Q: The target is a glutaredoxin domain-containing protein, with this sequence: MADIPIVYTLTVCPACDALRAAWKREGIEYEERRVDQSQDTLDEALDYADTVPIIIHPDGKVEVGFKGMTG
The starting antibody Fv, numbered sequentially along each chain, is: VH: QVQLVQSGGGVVQPRRSLRLSCAASGFTFSSYDMHWVRQAPGKGLEWVAVITYDGGNTYYADSVKGRFTVSRDNSKNTLYLQMNSLRAEDTSVYYCARENGDGGSGYYLLARFDTWGQGTLVTVSS VL: QPVLTQPPSASGSPGQRVTISCSGSSSFSSKYRINWYQQLPGTAPKLLIYSNNNRPSGVPDRFSGSKSGTSASLAISGLQSEDEAVYYCAALQNVLTGSTVFGGGTKLTVL

This is the structural model for those sequences.
């Protein structure tokens, strides 16, 4: 059971950097999973989307992207 | 319109140097990772190098590592490839390519090259 | 080393349907994704299909992609003379760098 958001990211990723900076500033705790650090993590992320960041909220809601720079 | 316009190719002797340029227009250049991909005459595509959006990270194919340097000037919207110690096997058409096509909220996990320059021929011939 | 294998050539007549295969070597994850590029004679490659089966804006719906396990396919229906090109499949080799493996290319001839 996830008590905090899980976020799939890349180490070098502008949108991921924006999320890291914003959530640090807002005091939001989350579990970061970097897809460039293992194939298993990348495969997990690809089950949700082909873009990062991918945010898995504790209630099960999935958001793809950050700051609603959604189209 | 999104556009990449290349220059700087030519015929050079082995062990000499060339610099290729790729001028970008129609998009926020500083938001995109940029790549070089080459194609030897009559052959397929080969990935060469990448530079991240801010210029902070560069990576190279093993075949060019230590000889080629990718760089960018975000104030001039221009990507460069410095090719040193050229060899006959470097003879190719060189393409610049833009990765990650939306400029927005996401970063693609599947390096998609959505915009390509027209290509610049480099011939390394003694 | 990861390898993508394509047939070197394919052919079809105008109006027919043709498929071009792309097989990944065993070093690829079963979940790897395939992009397809079209290279018309004398021109730069153009992104045709991404993430197995998505068409970028401006690509006609007669182009489609699919993937089952380690095998991917590009299908072209309603074949036209302007479809004569070399088609490359491609897959990510390193997610951090974006380094890419390309297949050897399939030259499509329209008879």
């Amino acid at each position: 059971m996830a008590d905090i958001p899980i976020v799939y990211t890349l180490t070098v990723c502008p949108a991921c950097d924006a999320l890291r900076a914003a959530w640090k500033r807002e005091g939001i705790e989350y579990e970061e999973r970097r897809v460039d650090q293992s194939q298993d993590t990348l495969d997990e992320a690809l089950d949700y989307a082909d873009t990062v960041p991918i945010i898995i909220h504790p209630d099960g809601k999935v958001e793809v992207g950050f700051k609603g720079m959604t189209g | 319109q999104v556009q990449l316009v290349q220059s700087g190719g030519g015929v050079v002797q082995p062990r000499r140097s060339l610099r290729l340029s790729c001028a970008a227009s129609g998009f926020t250049f500083s938001s995109y990772d940029m790549h070089w991909v080459r194609q030897a005459p009559g052959k397929g595509l080969e990935w060469v190098a990448v530079i991240t959006y801010d210029g902070g990270n560069t990576y190279y194919a093993d075949s060019v590592k230590g000889r080629f340097t990718v760089s960018r000037d975000n104030s001039k919207n221009t990507l460069y490839l410095q090719m040193n110690s050229l060899r006959a096997e470097d003879t190719s058409v060189y393409y610049c390519a833009r990765e990650n096509g939306d400029g927005g909220s996401g970063y693609y996990l599947l390096a998609r090259f959505d915009t390509w320059g027209q290509g610049t021929l480099v011939t390394v011939s003694s | 080393q990861p390898v993508l294998t394509q047939p070197p050539s394919a052919s079809g007549s105008p109006g027919q349907r043709v498929t071009i295969s792309c097989s990944g070597s065993s070093s690829f994850s079963s979940k790897y994704r395939i992009n397809w590029y079209q290279q018309l004679p004398g021109t730069a490659p153009k992104l045709l299909i991404y993430s197995n089966n998505n068409r970028p804006s401006g690509v006609p719906d007669r182009f489609s992609g699919s993937k089952s396990g380690t095998s991917a396919s590009l299908a072209i229906s309603g074949l036209q003379s302007e479809d004569e090109a070399v088609y490359y499949c491609a897959a990510l080799q390193n997610v951090l760098t974006g380094s890419t493996v390309f297949g050897g290319g399939t030259k499509l001839t329209v008879l």

A: All structures and binding outcomes here come from computer prediction, not measurement.

Q: Would heavy G106->H hurt how this binder sticks to the target?

A: No, likely no real effect. In CDR-H3, glycine only grazes the target's A15, V52 and G65. Histidine rests against T51, but that contact brings no clear gain, so the starting design remains the template, the best so far.

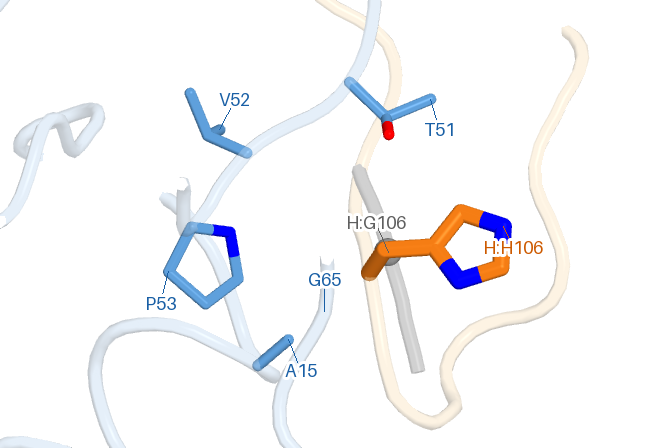
Heavy G106->H near target T51, V52 and G65, with the old side chain gray, the new one orange and target residues blue. In every panel, a dashed line is a polar contact in that particular model; only those that persist from model to model count as bonds in the text.

Q: Is the interaction likely to be reinforced by light L96->T?

A: No, likely left as is. This CDR-L3 leucine lies against the target's V12 and D36, whereas threonine hydrogen-bonds to the D36 backbone. Trading nonpolar contact for a polar bond seems to come out even, and leucine stays.

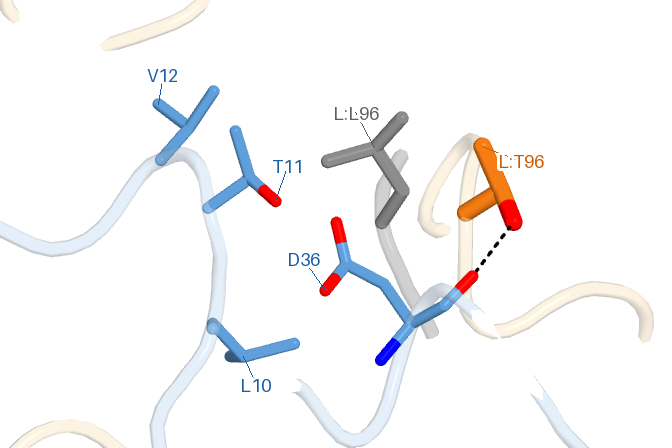
Light L96->T near target V12 and D36.

Q: Does heavy Y108->N tend to improve or spoil binding?

A: It is predicted to do neither. The CDR-H3 tyrosine leans on the target's T51, while the smaller asparagine just brushes D50 and T51. This template seems to tolerate losing the ring, but the swap isn't kept.

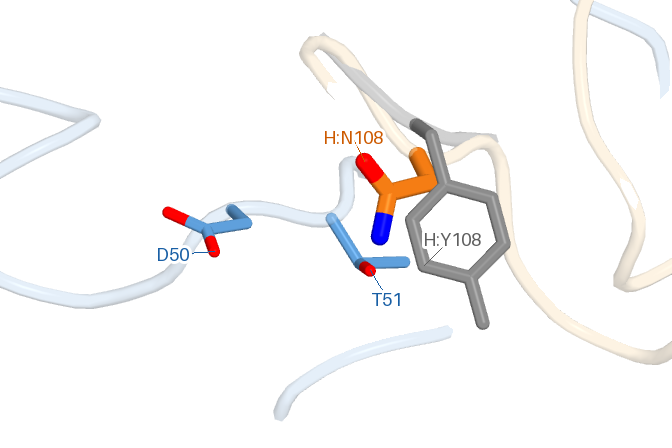
Heavy Y108->N near target D50 and T51.

Q: Good or bad for binding: heavy L109->A?

A: Bad, by prediction. This CDR-H3 leucine nestles among the target's L10, L42, L46, D50, T51 and V52, with a backbone-to-backbone hydrogen bond to D50. The alanine variant has no reliable modelled placement, but a methyl group is probably too small for this largely nonpolar pocket.

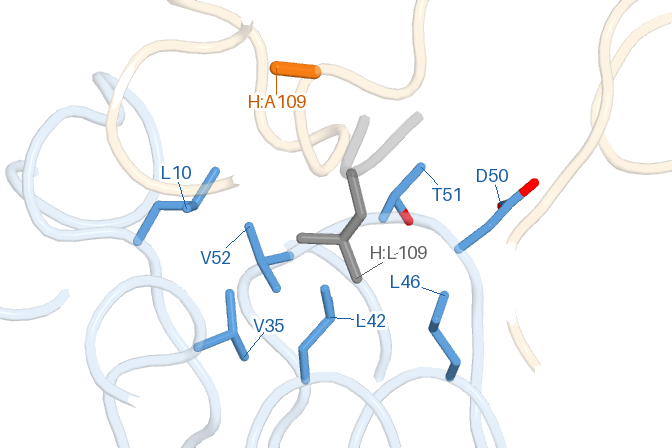
Heavy L109->A, overlaid on the earlier pose, among target L10, L42, L46 and V52.

Q: Where does heavy L109->D land relative to the template?

A: Far below it in the predictions. Again the pose is uncertain. Aspartate would put a negative charge among nonpolar side chains and beside the target's D50, plausibly costing more than simply shortening the leucine.

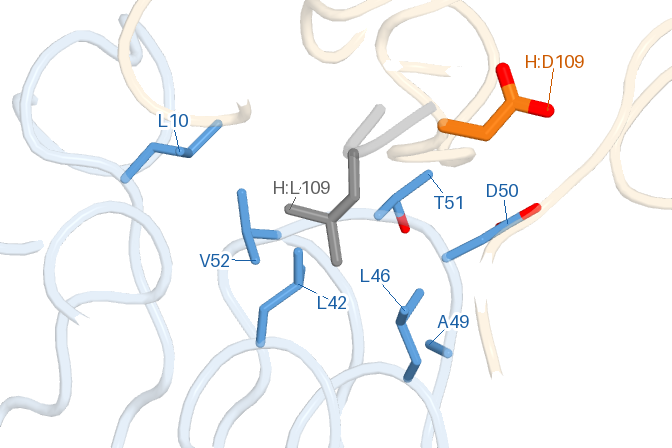
Heavy L109->D, overlaid on the earlier pose, near target L42, L46 and D50.

Q: What is the impact of heavy L109->I on binding strength?

A: Predicted binding strength increases. Isoleucine keeps the backbone bond and the contacts with the target's L46, D50, T51 and V52, though not L10 or L42. Heavy Y108 also settles against D50. Isoleucine is as large and nonpolar as leucine, and its branching next to the backbone may suit the loop better. This becomes the template.

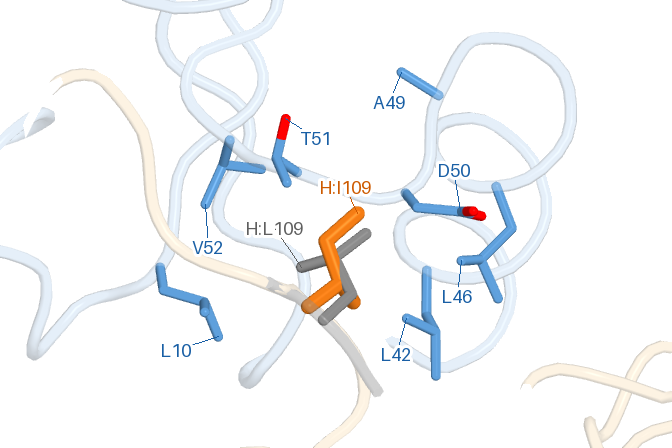
Heavy L109->I among target L46, D50, T51 and V52.

Q: Would heavy G101->R + heavy G106->H hurt binding?

A: No, it should help, actually. In CDR-H3, G101 has no lasting contact and G106 only skims the target. Arginine now reaches the target's L10, while histidine meets T51 and hydrogen-bonds to T70. Histidine alone was neutral on the starting design and arginine is untested alone, so the credit can't be divided. Both join the template.

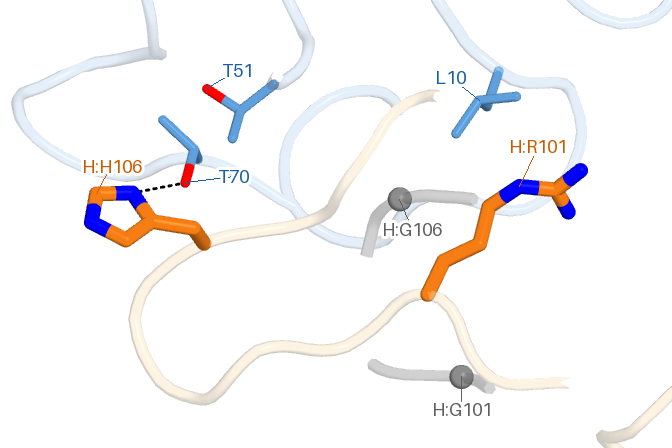
Heavy G101->R + heavy G106->H near target L10, T51 and T70, with the old binder overlaid on the new pose.

Q: Is the interaction likely to be reinforced by light N94->D?

A: Yes, likely reinforced. Neither residue holds a contact from this CDR-L3 position, so the effect may be indirect. Light S29 regains a hydrogen bond to the target's D43 and light V95 meets S38, while light Y32 lets go of Q39 and L42. The aspartate is carried forward.

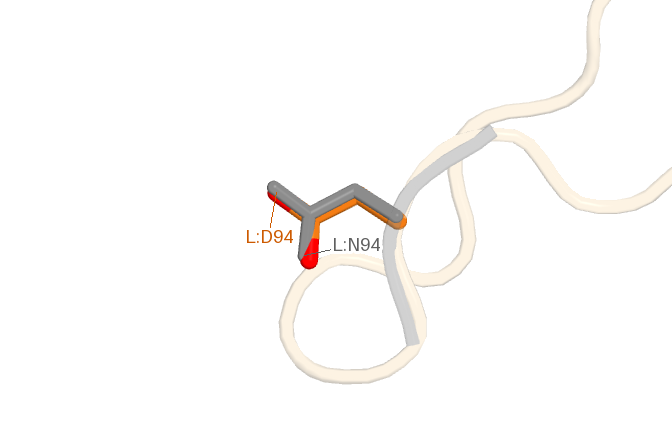
Light N94->D, with no target residue close enough to draw.

Q: Does heavy R101->Y + heavy L110->V tend to improve or spoil binding?

A: It is predicted to spoil it badly. Tyrosine touches the target's P14 instead of L10. The shorter valine loses leucine's hold on L42 and L46, and heavy I109 slips from V35 and A45. Thinner nonpolar contact may be the cause, though neither swap is isolated. Both are dropped.

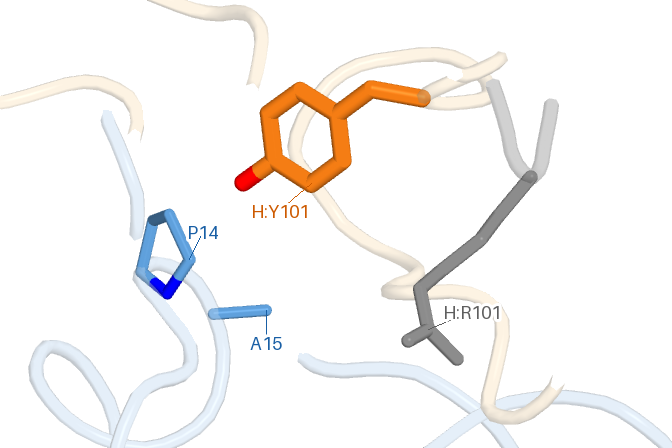
Heavy R101->Y near target P14 and A15, with the old binder overlaid on the new pose.

Q: Good or bad for binding: heavy Y107->T + light L92->V?

A: Very bad, by prediction. The CDR-H3 tyrosine covers the target's L10, V12, C13 and P14 and hydrogen-bonds to the backbones of V12 and V52. Threonine only grazes L10, D50 and T51. In CDR-L3, valine loses leucine's faint touch on L42. The missing ring is the likelier culprit, but this step can't separate them.

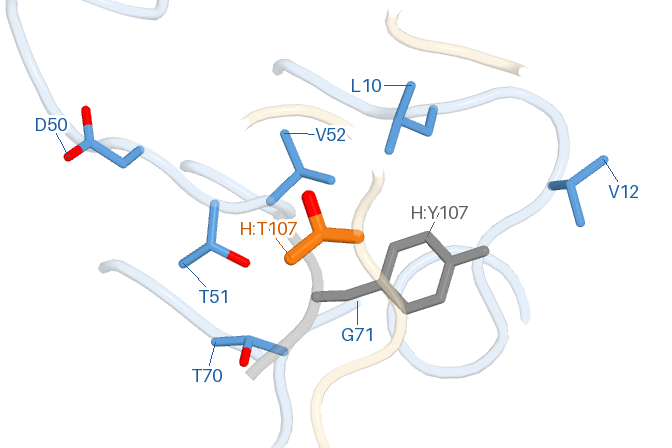
Heavy Y107->T near target L10, V12 and V52.

Q: Where does heavy Y108->R + light S51->L land relative to the template?

A: Far below it in the predictions. Arginine hardly reaches the target's D50 and T51, where tyrosine sat firmly. In CDR-L2, leucine still touches D50 but cannot make serine's hydrogen bond. Both swaps disturb the surroundings of that aspartate, so either could contribute.

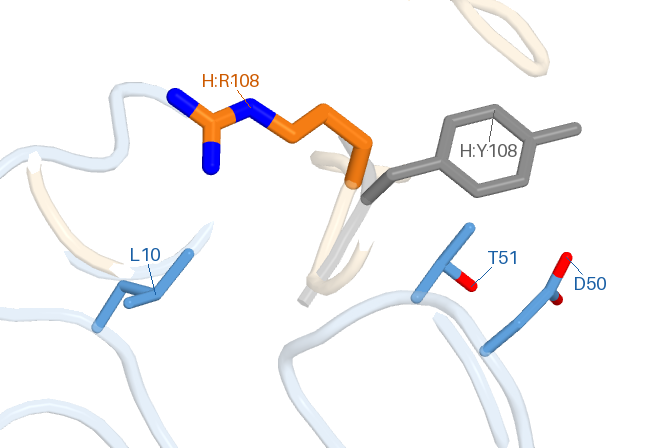
Heavy Y108->R near target L10, D50 and T51.

Q: What is the impact of heavy Y107->W on binding strength?

A: Predicted binding strength decreases sharply. Tryptophan keeps the target's L10 but leaves V12, C13 and P14 for V35, D50, T51 and V52. It hydrogen-bonds to the D50 backbone in place of tyrosine's bonds. Heavy H106 and Y108 both lose T51, suggesting that the larger ring displaces its neighbours.

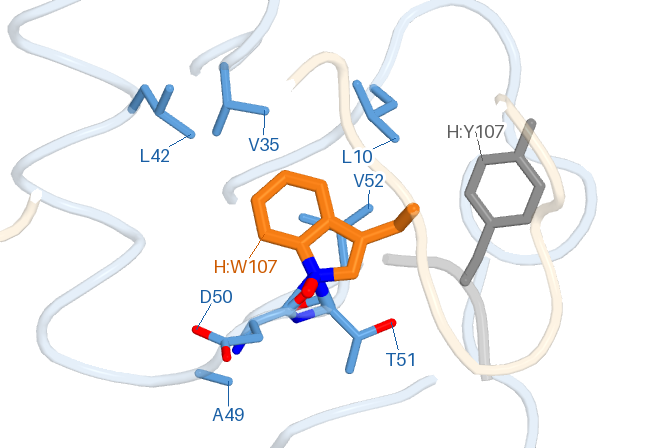
Heavy Y107->W near target L10, V35, D50 and V52.

Q: Would light Q93->D hurt binding?

A: No, likely no real effect. Neither side chain engages the target from this CDR-L3 position. The predicted benefit of aspartate next door doesn't repeat, and glutamine stays.

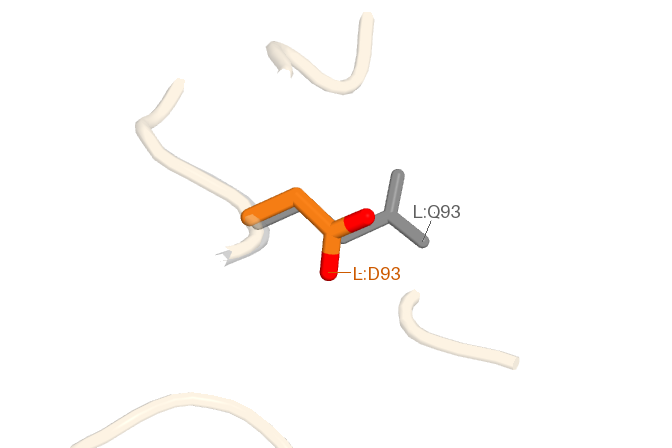
Light Q93->D, with no target residue close enough to draw.

Q: Is the interaction likely to be reinforced by heavy N100->R?

A: No, likely undermined. Neither residue makes steady contact with the target, so contacts don't explain it. A bulky, charged side chain might unsettle CDR-H3 itself.

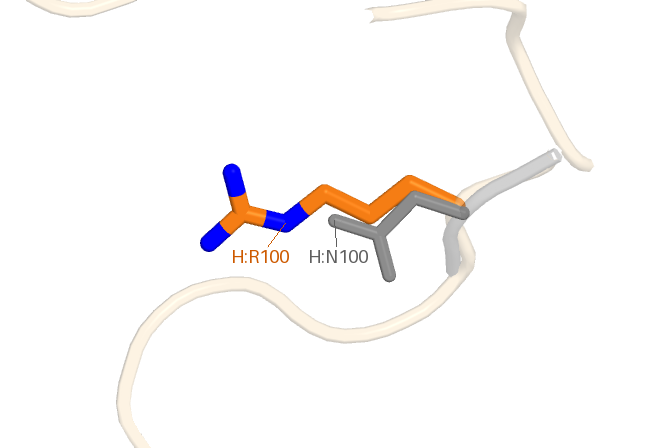
Heavy N100->R, with no target residue close enough to draw.

Q: Does light F28->L tend to improve or spoil binding?

A: It is predicted to do neither. This CDR-L1 position stays clear of the target with either nonpolar residue, and the template is unchanged.

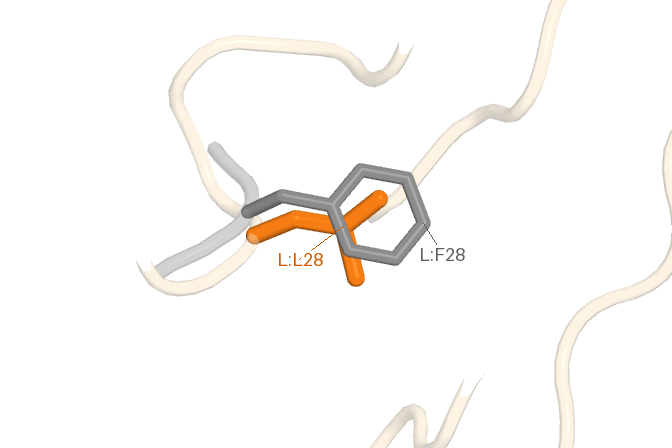
Light F28->L, with no target residue close enough to draw.

Q: Good or bad for binding: heavy Y107->F?

A: Bad, by prediction, though milder than tryptophan. Phenylalanine keeps the target's L10, C13 and P14 and the backbone bond with V52. It loses V12, including the hydrogen bond there, which suggests that tyrosine's hydroxyl matters as well as its ring size.

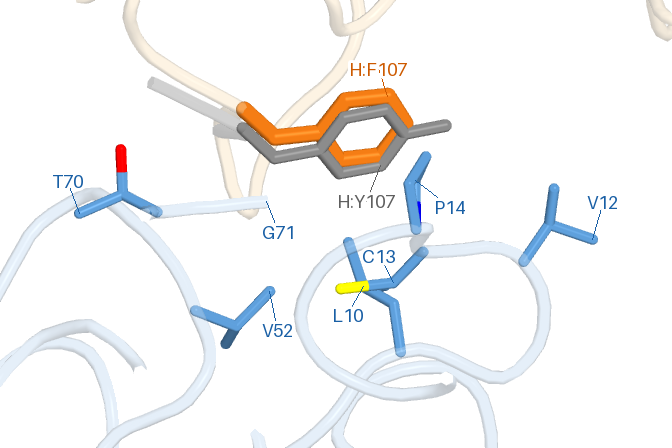
Heavy Y107->F near target L10, V12, C13 and P14.

Q: Where does heavy Y108->N land relative to the current template?

A: Far below it in the predictions, although it was neutral on the starting design. Tyrosine now lies against both the target's D50 and T51, which asparagine only skims. The intervening swaps seem to have made the loop more dependent on this ring.

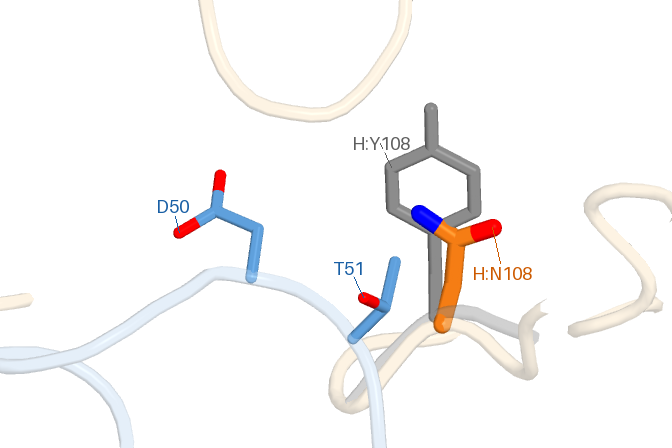
Heavy Y108->N beside target D50 and T51.

Q: What is the impact of heavy Y108->R alone on binding strength?

A: Predicted binding strength decreases. Arginine keeps the target's T51 and forms a salt bridge with D50, but heavy R101 loses L10 and heavy I109 loses V35 and L42. The charge pair apparently can't make up for looser nonpolar contact. The drop is smaller than with light S51->L included, suggesting that swap added its own cost.

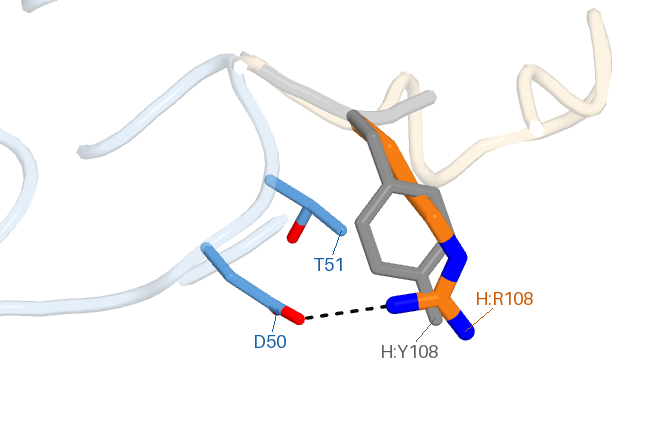
Heavy Y108->R beside target D50 and T51.

Q: Which design comes out best overall?

A: The template carrying heavy G101->R + heavy G106->H + heavy L109->I + light N94->D. It is predicted to bind far better than the start, with a confidently modelled interface. Its sequence is: VH: QVQLVQSGGGVVQPRRSLRLSCAASGFTFSSYDMHWVRQAPGKGLEWVAVITYDGGNTYYADSVKGRFTVSRDNSKNTLYLQMNSLRAEDTSVYYCARENRDGGSHYYILARFDTWGQGTLVTVSS VL: QPVLTQPPSASGSPGQRVTISCSGSSSFSSKYRINWYQQLPGTAPKLLIYSNNNRPSGVPDRFSGSKSGTSASLAISGLQSEDEAVYYCAALQDVLTGSTVFGGGTKLTVL

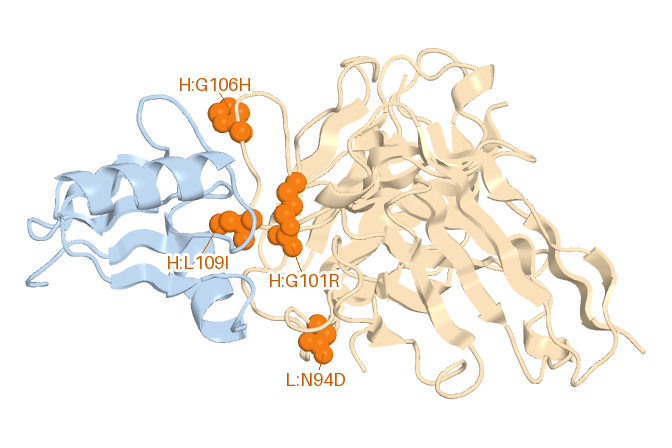
The whole final complex, with the target pale blue, the binder pale orange and side chains that differ from the start as orange spheres.

Q: What does this target want from a binder?

A: The predictions favor an interface centred on CDR-H3. Heavy 109 needs a sizeable aliphatic side chain, isoleucine over leucine, for the pocket around the target's V35, L42, L46 and V52, with its backbone bonded to D50. Heavy 107 prefers tyrosine, its ring against L10, C13 and P14 and its hydroxyl apparently bonded to V12. In this design, heavy 108 also prefers tyrosine, over D50 and T51.

Around that core, heavy R101 and H106 are favored as a pair, and heavy L110 covers the target's L42 and L46. The light chain meets the target's acids with polar and basic groups: S29 at D43, K31 at D47, and R33 and S51 at D50. Light D94 appears to help indirectly.

The predictions argue against a tiny or acidic residue at heavy 109, replacing either tyrosine, even for a salt bridge, and arginine at heavy 100. Shortening heavy L110 or making light S51 nonpolar also looks risky, though each was tried only alongside another swap.